The target is a DUF4440 domain-containing protein: MRMTAEDVLRLHTDGFNRALQQQDYAALEEIYSERYMLVRPDGSVLNKEPVLRDLREQGLTFYRIDREAPVIRVFGSAAVLTADSKTTSSRNGKNTHAYVRLVAVYAQEGDAIRLVHFQIPMLPAGTSATPNEAP

The starting nanobody, numbered sequentially along its chain, is: QVQLVESGGGLVQAGDSLRLSCAASGRTDYLFRMGWFRQAPGKERERVASIGKTGGTTDYADSVKGRFTISRDNAKRTLYLQMNTLKPEDTAVYYCAALNRLGRFYWGQGTQVTVSS

Computed backbone of the complex, before any changes:
């Protein structure tokens, strides 16, 4: 069974982003692959459990995620999503508004499409700094 | 958890029509895409048709276009496949499938369709 670009779009928006905004950690557990890797703008790398801990226990929340100009390229059992997004996040009650460019990779693992990679590239000089916190 | 149960398969003659049903139960409000797949003996499972949550986004394999119609009734939690002008090459086990918004695929057990000459 092959995933489609529409499947990936719906999973990213109605699954992953919605779960972040609703603090639905059970949904996030299902969406993240056990082999998930996050690369943050400072080059640090987090796997699934540290990311979930950050969201669940260390006060990082996302109130709003507005996606712009998504591009989804499907390569058999994997897909690459590139988008610009406007986000409002909070860390311990302190709000941050950011404009980010992101790369997300979704892959089919058995009977599920999972988020396997998320990356926020370092922005070019002269753009607003991206917060060092990504989901 | 979602369970999918197919019905309506059987033995028919070439040229006949048959309607398959798939009853969905469990957390079905999270399903956004449903579809029919089939597997003939010795062949890989192939997509027959799929339909989105609103019923407006349909997709068909070239081999069934114009002969098969997919539909869904969200109130009854039921997916349908109307199969017209059946051919011997349509003989297969037909599987209902669904994709939820968290990326999980669900499969039914299948129903046999046999089209004789």
């Amino acid at each position: 069974m092959r995933m489609t670009a529409e499947d990936v779009l719906r999973l990213h928006t109605d699954g992953f982003n919605r779960a972040l905004q609703q603090q639905d950690y059970a949904a996030l557990e299902e969406i993240y692959s056990e082999r998930y890797m996050l690369v943050r703008p400072d080059g640090s790398v987090l796997n699934k459990e540290p990311v979930l801990r950050d969201l669940r226990e260390q006060g990082l929340t996302f109130y709003r995620i507005d996606r712009e100009a998504p591009v989804i390229r499907v390569f058999g059992s994997a897909a690459v999503l590139t988008a610009d997004s406007k986000t409002t996040s909070s860390r311990n009650g302190k709000n941050t508004h950011a404009y980010v460019r992101l790369v997300a990779v979704y892959a089919q693992e058995g009977d599920a499409i999972r988020l396997v990679h998320f990356q926020i590239p370092m922005l070019p000089a002269g753009t607003s700094a991206t917060p060092n916190e990504a989901p | 958890q979602v369970q999918l149960v197919e019905s309506g398969g059987g033995l028919v003659q070439a040229g006949d029509s048959l309607r398959l049903s798939c009853a969905a139960s469990g957390r079905t409000d999270y399903l956004f895409r449903m579809g029919w797949f089939r597997q003939a003996p010795g062949k890989e499972r192939e997509r027959v048709a799929s339909i989105g949550k609103t019923g407006g986004t349909t997709d068909y394999a070239d081999s069934v276009k114009g002969r098969f119609t997919i539909s869904r009734d969200n109130a009854k939690r039921t997916l349908y496949l109307q199969m017209n002008t059946l051919k011997p090459e349509d003989t297969a086990v037909y599987y209902c499938a669904a994709l939820n918004r968290l990326g999980r695929f669900y499969w039914g057990q299948g129903t046999q369709v046999t089209v004789s000459s």

Nothing here was measured; all structures and effects on binding are computed predictions.

The first mutant is R33M/R101S. In the starting nanobody, our initial parent, R33 of CDR1 forms a salt bridge with target D7, and R101 of CDR3 lies against target D14 and R18. The mutant is predicted to bind worse. M33 only grazes target D7, S101 scarcely reaches target L11 and G15, and binder F32 loses its contact with D7. The lost bridge and packing probably outweigh any relief from separating two arginines.

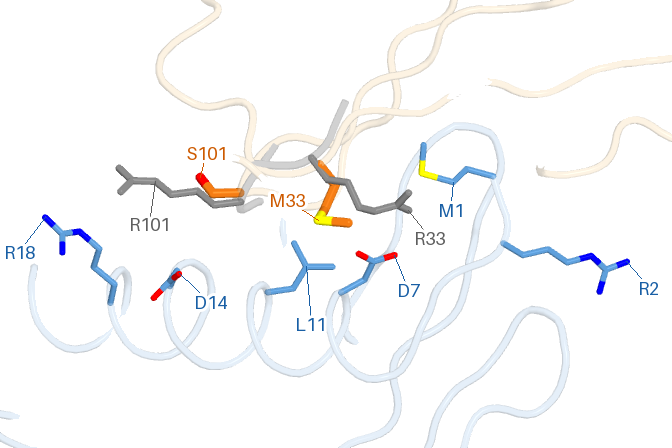
R33M and R101S near target D7, L11, D14 and R18, with old side chains gray, new ones orange and target residues blue. Throughout, dashed lines are the polar contacts of just the one model drawn; the discussion ignores those that don't recur across predictions.

L99I/L102Y/G103V changes CDR3, where L99 rests on target D7 and I113, L102 on target A27 and I31, and G103 makes a backbone hydrogen bond with target I113. The modelled interface deteriorates sharply, and the nanobody cannot be placed reliably. One suspect is the branched valine, which could crowd the backbone pairing, but the three effects are inseparable.

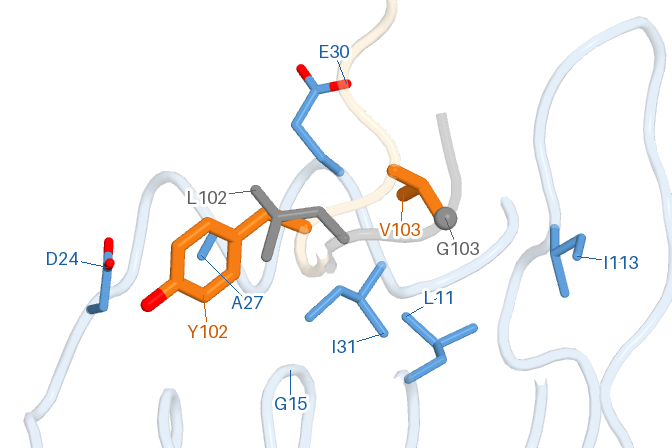
L102Y and G103V near target A27, I31 and I113.

R101S/R104Y/F105L replaces R101 along with R104, which forms a salt bridge to target E30, and F105, which touches target M1, D111 and I113 and pairs its backbone with D111. This mutant comes out far behind in the prediction, with no dependable binding geometry. S101 was compatible with a defined complex earlier, so suspicion falls on the lost bridge or the leucine at 105.

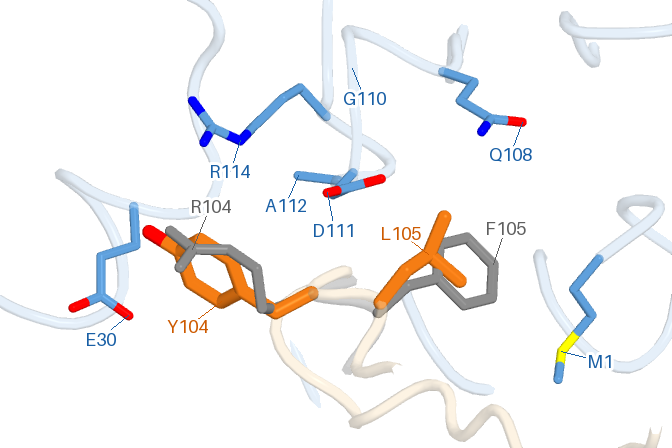
R104Y and F105L beside target M1, E30 and D111.

In R33I/R101Y/G103I, the original residues supply the bridge to target D7, packing on target D14 and R18, and the backbone bond to target I113. Binding is much less likely, by the model. No convincing arrangement emerges; removing a salt bridge while putting bulk where two backbones meet may do compound damage.

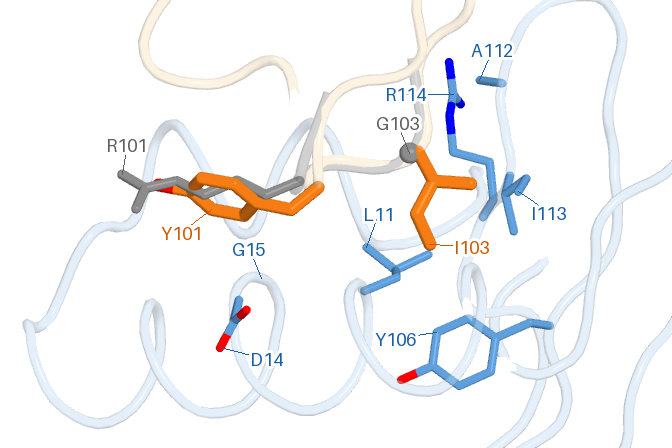
R101Y and G103I overlaid on the parent's pose, near target D14, G15 and I113.

L102A/R104P/F105H alters the leucine on target A27 and I31, the arginine paired with target E30, and the ring against target M1, D111 and I113. Predicted binding is far worse, and the complex is too uncertain to read. Alanine offers less hydrophobic surface, histidine adds polarity, and proline removes a charge while constraining the backbone; any of these could contribute.

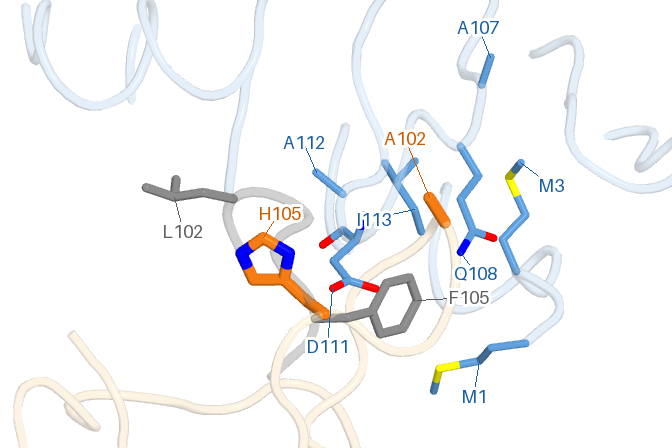
L102A and F105H superimposed on the parent's pose, with target M1, D111 and I113.

F32I/F105M swaps two aromatic rings for aliphatic side chains. Binder F32 sits against target D7 and R10, and F105 against target M1, D111 and I113. The modelled interface improves greatly, and this becomes the parent. I32 keeps both contacts and adds target L11. M105 retains target M1 and D111, backbone bond included, but gives up I113. Target M1 also trades binder W107 for L99, and binder R47 approaches the like-charged target R2. Isoleucine may fit the helix better, and flexible methionine may settle more easily against the target's loops, though neither is tested alone.

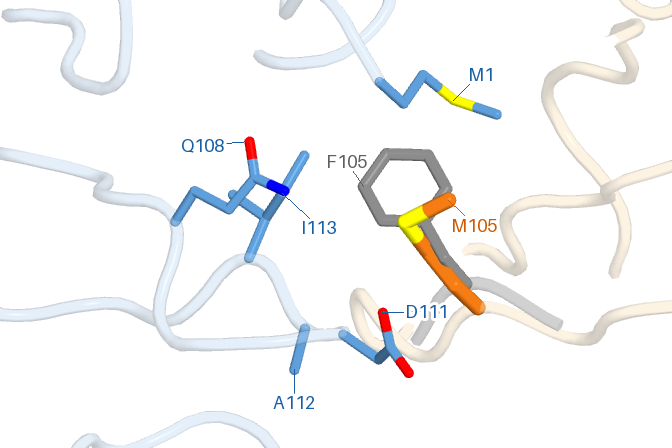
F105M among target M1, D111 and I113.

Next comes A97E/L99F in CDR3. A97 just brushes target M1, while L99 now contacts target M1, D7 and I113. The mutant falls far behind its parent in the prediction and finds no settled orientation. A partly buried glutamate would be costly, and phenylalanine may be too large for the leucine's space.

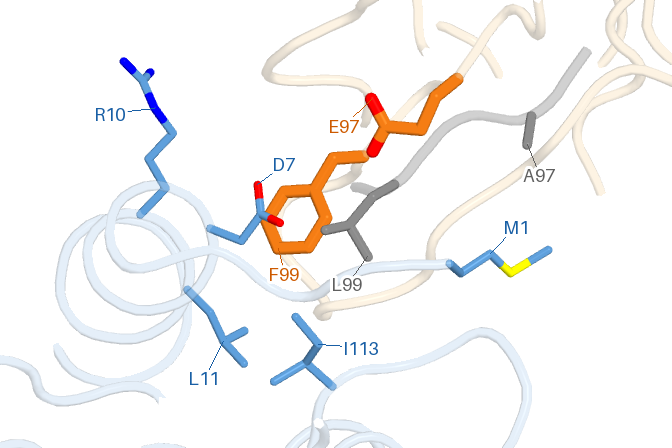
A97E and L99F near target M1, D7 and I113.

L99S/L102F changes that same leucine and L102, which in this parent lies across target A27, E30 and I31. By the model, the pair is much less likely to bind. There are no trustworthy contacts to inspect, but a small polar serine would plausibly leave target I113 poorly covered.

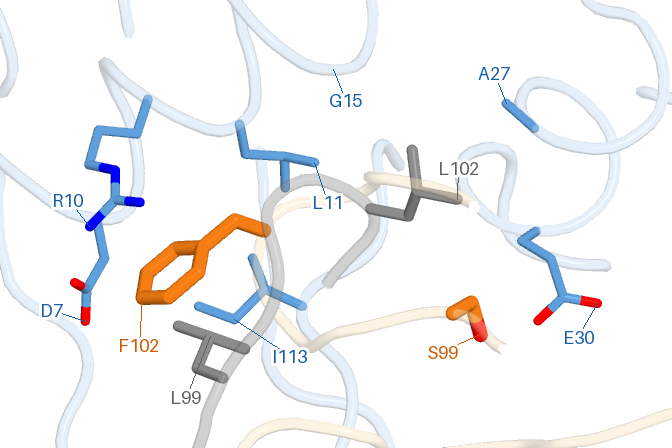
L99S and L102F with target D7, A27, E30 and I113.

K53T/T54L/G55S moves to CDR2, where K53 and G55 make no consistent contact and T54 only skims target E6. This mutant is predicted to bind better and becomes the parent. T53 hydrogen-bonds to target R10, L54 leans on the same arginine, and S55 hydrogen-bonds to target E6, although binder L99 loses target M1. The gain likely comes from engaging a nearly idle stretch of loop with the helix, and no single mutation can claim it.

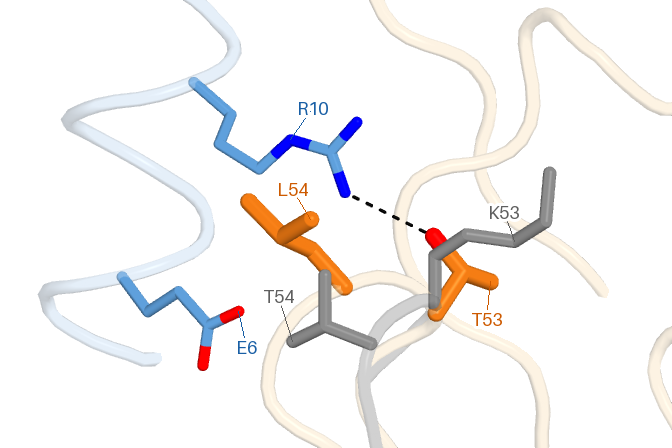
K53T and T54L beside target E6 and R10.

S50G/L102G/G103L alters a CDR2 serine that hardly reaches target M1, the leucine over target A27, E30 and I31, and the glycine paired with target I113. The modelled interface deteriorates severely, leaving the nanobody's position unresolved. Every replacement of G103 has fared this way, consistent with little room for a side chain, although stripping away L102 could also explain this case.

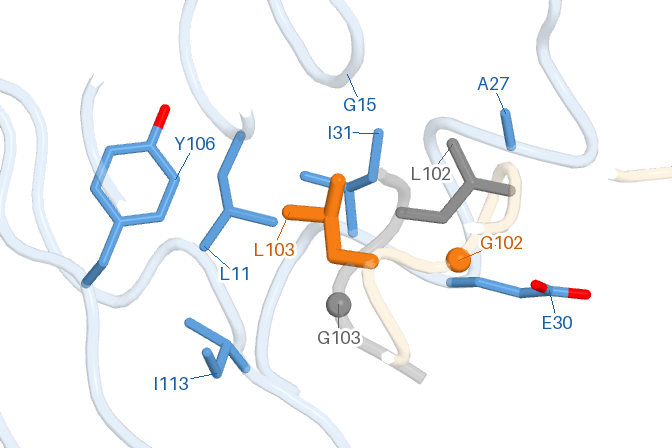
L102G and G103L near target A27, E30, I31 and I113.

I32S/M105R revisits I32, which contacts target D7, R10 and L11, and M105, which contacts target M1 and D111. It is predicted to bind far worse, and no credible complex forms. Serine probably sacrifices the packing on the helix, and arginine may suit target M1 poorly despite the acidic D111 nearby.

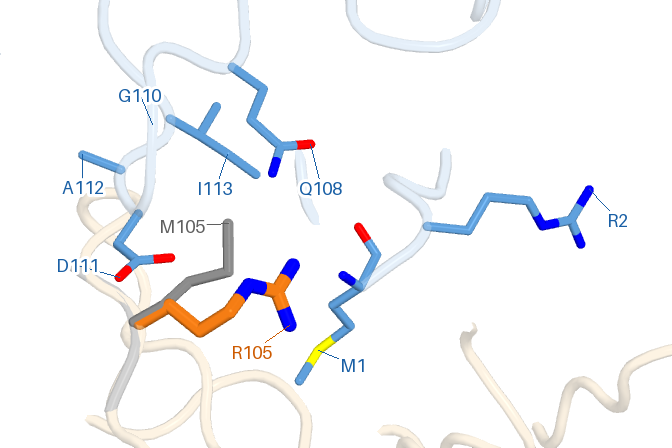
M105R laid onto the parent's pose, near target M1, R2 and D111.

L54S/R101L/M105R replaces the side chains lying on target R10, on target D14 and R18, and on target M1 and D111, respectively. The prediction puts it far behind, without a reliable docking position. M105R is common to this mutant and the previous one, which suggests that the charge is unwelcome, though shortening L54 may cost packing too.

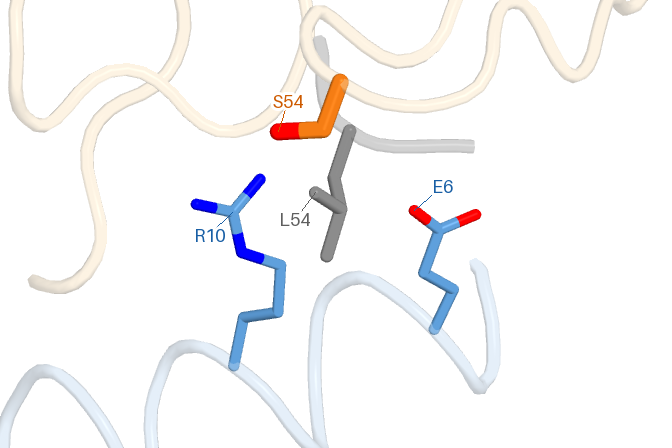
L54S overlaid on the parent's pose, beside target E6 and R10.

Y30K/D59N/L102Y spans all three CDRs. Y30 has no stable contact, D59 forms a salt bridge with target R2, and L102 covers target A27, E30 and I31. The mutant is less likely to bind, by the model. K30 stays unengaged, and N59 merely grazes target T4. Y102 keeps target A27 and I31 and exchanges E30 for G15, which binder R101 now touches too. Since the tyrosine is accommodated, the lost salt bridge seems the likeliest cause.

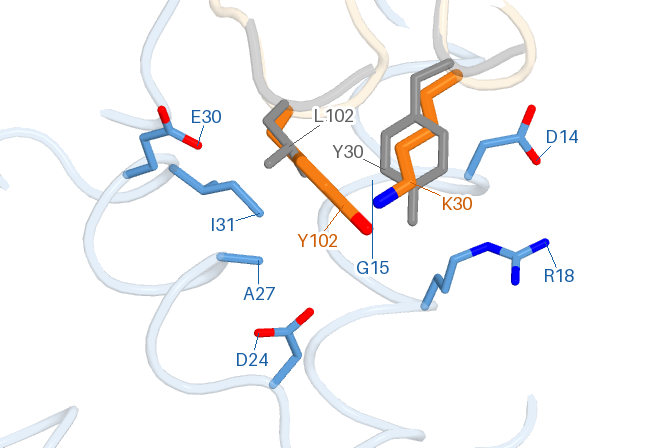
Y30K and L102Y with target G15, R18, A27 and I31.

In L31T/T53V/R101A, the original L31 lightly touches target R10, T53 hydrogen-bonds to it, and R101 rests on target D14 and R18. This one comes out behind in the prediction. T31 remains marginal, V53 loses steady contact, and A101 keeps only target D14, while binder W107 gains packing on target D111. Valine has threonine's shape without its hydroxyl, so the missing hydrogen bond is a reasonable explanation, alongside reduced packing at 101.

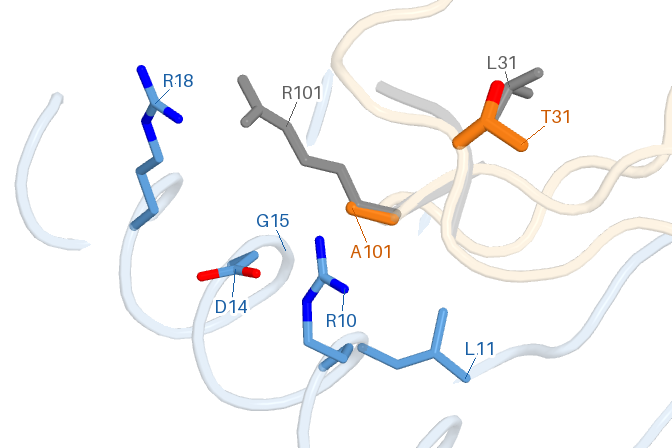
L31T and R101A near target R10, D14 and R18.

R101F/L102F puts rings in place of the arginine on target D14 and R18 and the leucine on target A27, E30 and I31. Predicted binding is essentially unchanged, so the parent stays. F101 contacts target D14 and G15, and F102 target G15, A27 and I31. Binder Y30 gains a hydrogen bond to target R18, the S55 backbone gains one to target E6, and W107 packs against target D111. However, binder R33 loses a salt bridge to target E6, and L99 leaves target D7. These changes appear to cancel. The tolerance of F102 also points to serine as the likelier problem in L99S/L102F.

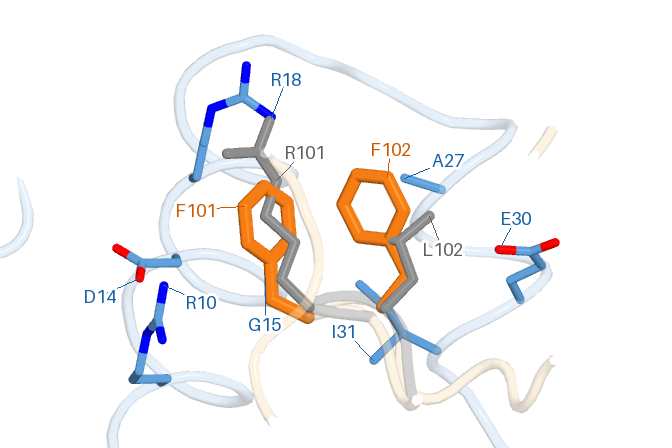
R101F and L102F against target D14, G15, A27 and I31.

The best design overall carries F32I/K53T/T54L/G55S/F105M and is predicted to bind far better than the start, with a confidently modelled interface: QVQLVESGGGLVQAGDSLRLSCAASGRTDYLIRMGWFRQAPGKERERVASIGTLSGTTDYADSVKGRFTISRDNAKRTLYLQMNTLKPEDTAVYYCAALNRLGRMYWGQGTQVTVSS

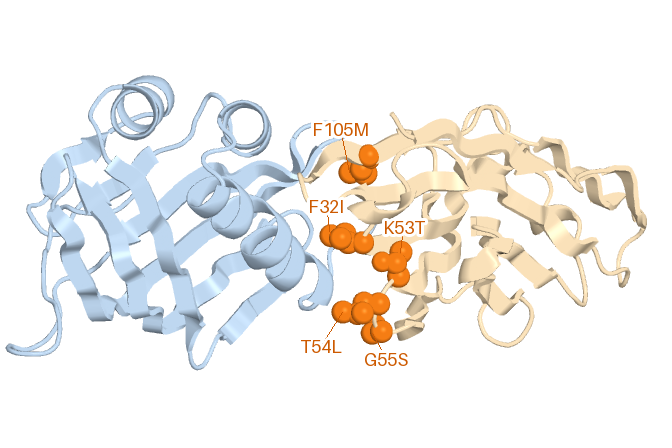
The final complex, with the target pale blue, the binder pale orange and side chains that differ from the start as orange spheres.

The predictions favor a binder that combines backbone pairing through CDR3 with a broad grip on the target helix bearing E6, D7, R10 and L11. Binder G103 and M105 pair with the backbones of target I113 and D111. Around them, the preferred side chains are hydrophobic: leucine at 99, methionine at 105, and leucine at 102, where an aromatic ring also fits. Framework F37 covers target M1, and W107 hydrogen-bonds to target D111. Against the helix, the favored set is aliphatic I32 and L54 with hydroxyl-bearing T53 and S55. Salt bridges join binder R33 to target E6 and D7, binder D59 to target R2, and binder R104 to target E30, whereas position 101 appears not to need its charge.

Because the mutations always came in groups, the cautions are inferences. The predictions argue against removing those bridges, adding bulk at 103, putting a charge at 97 or 105, or shrinking the hydrophobic side chains at 32, 54, 99 and 102.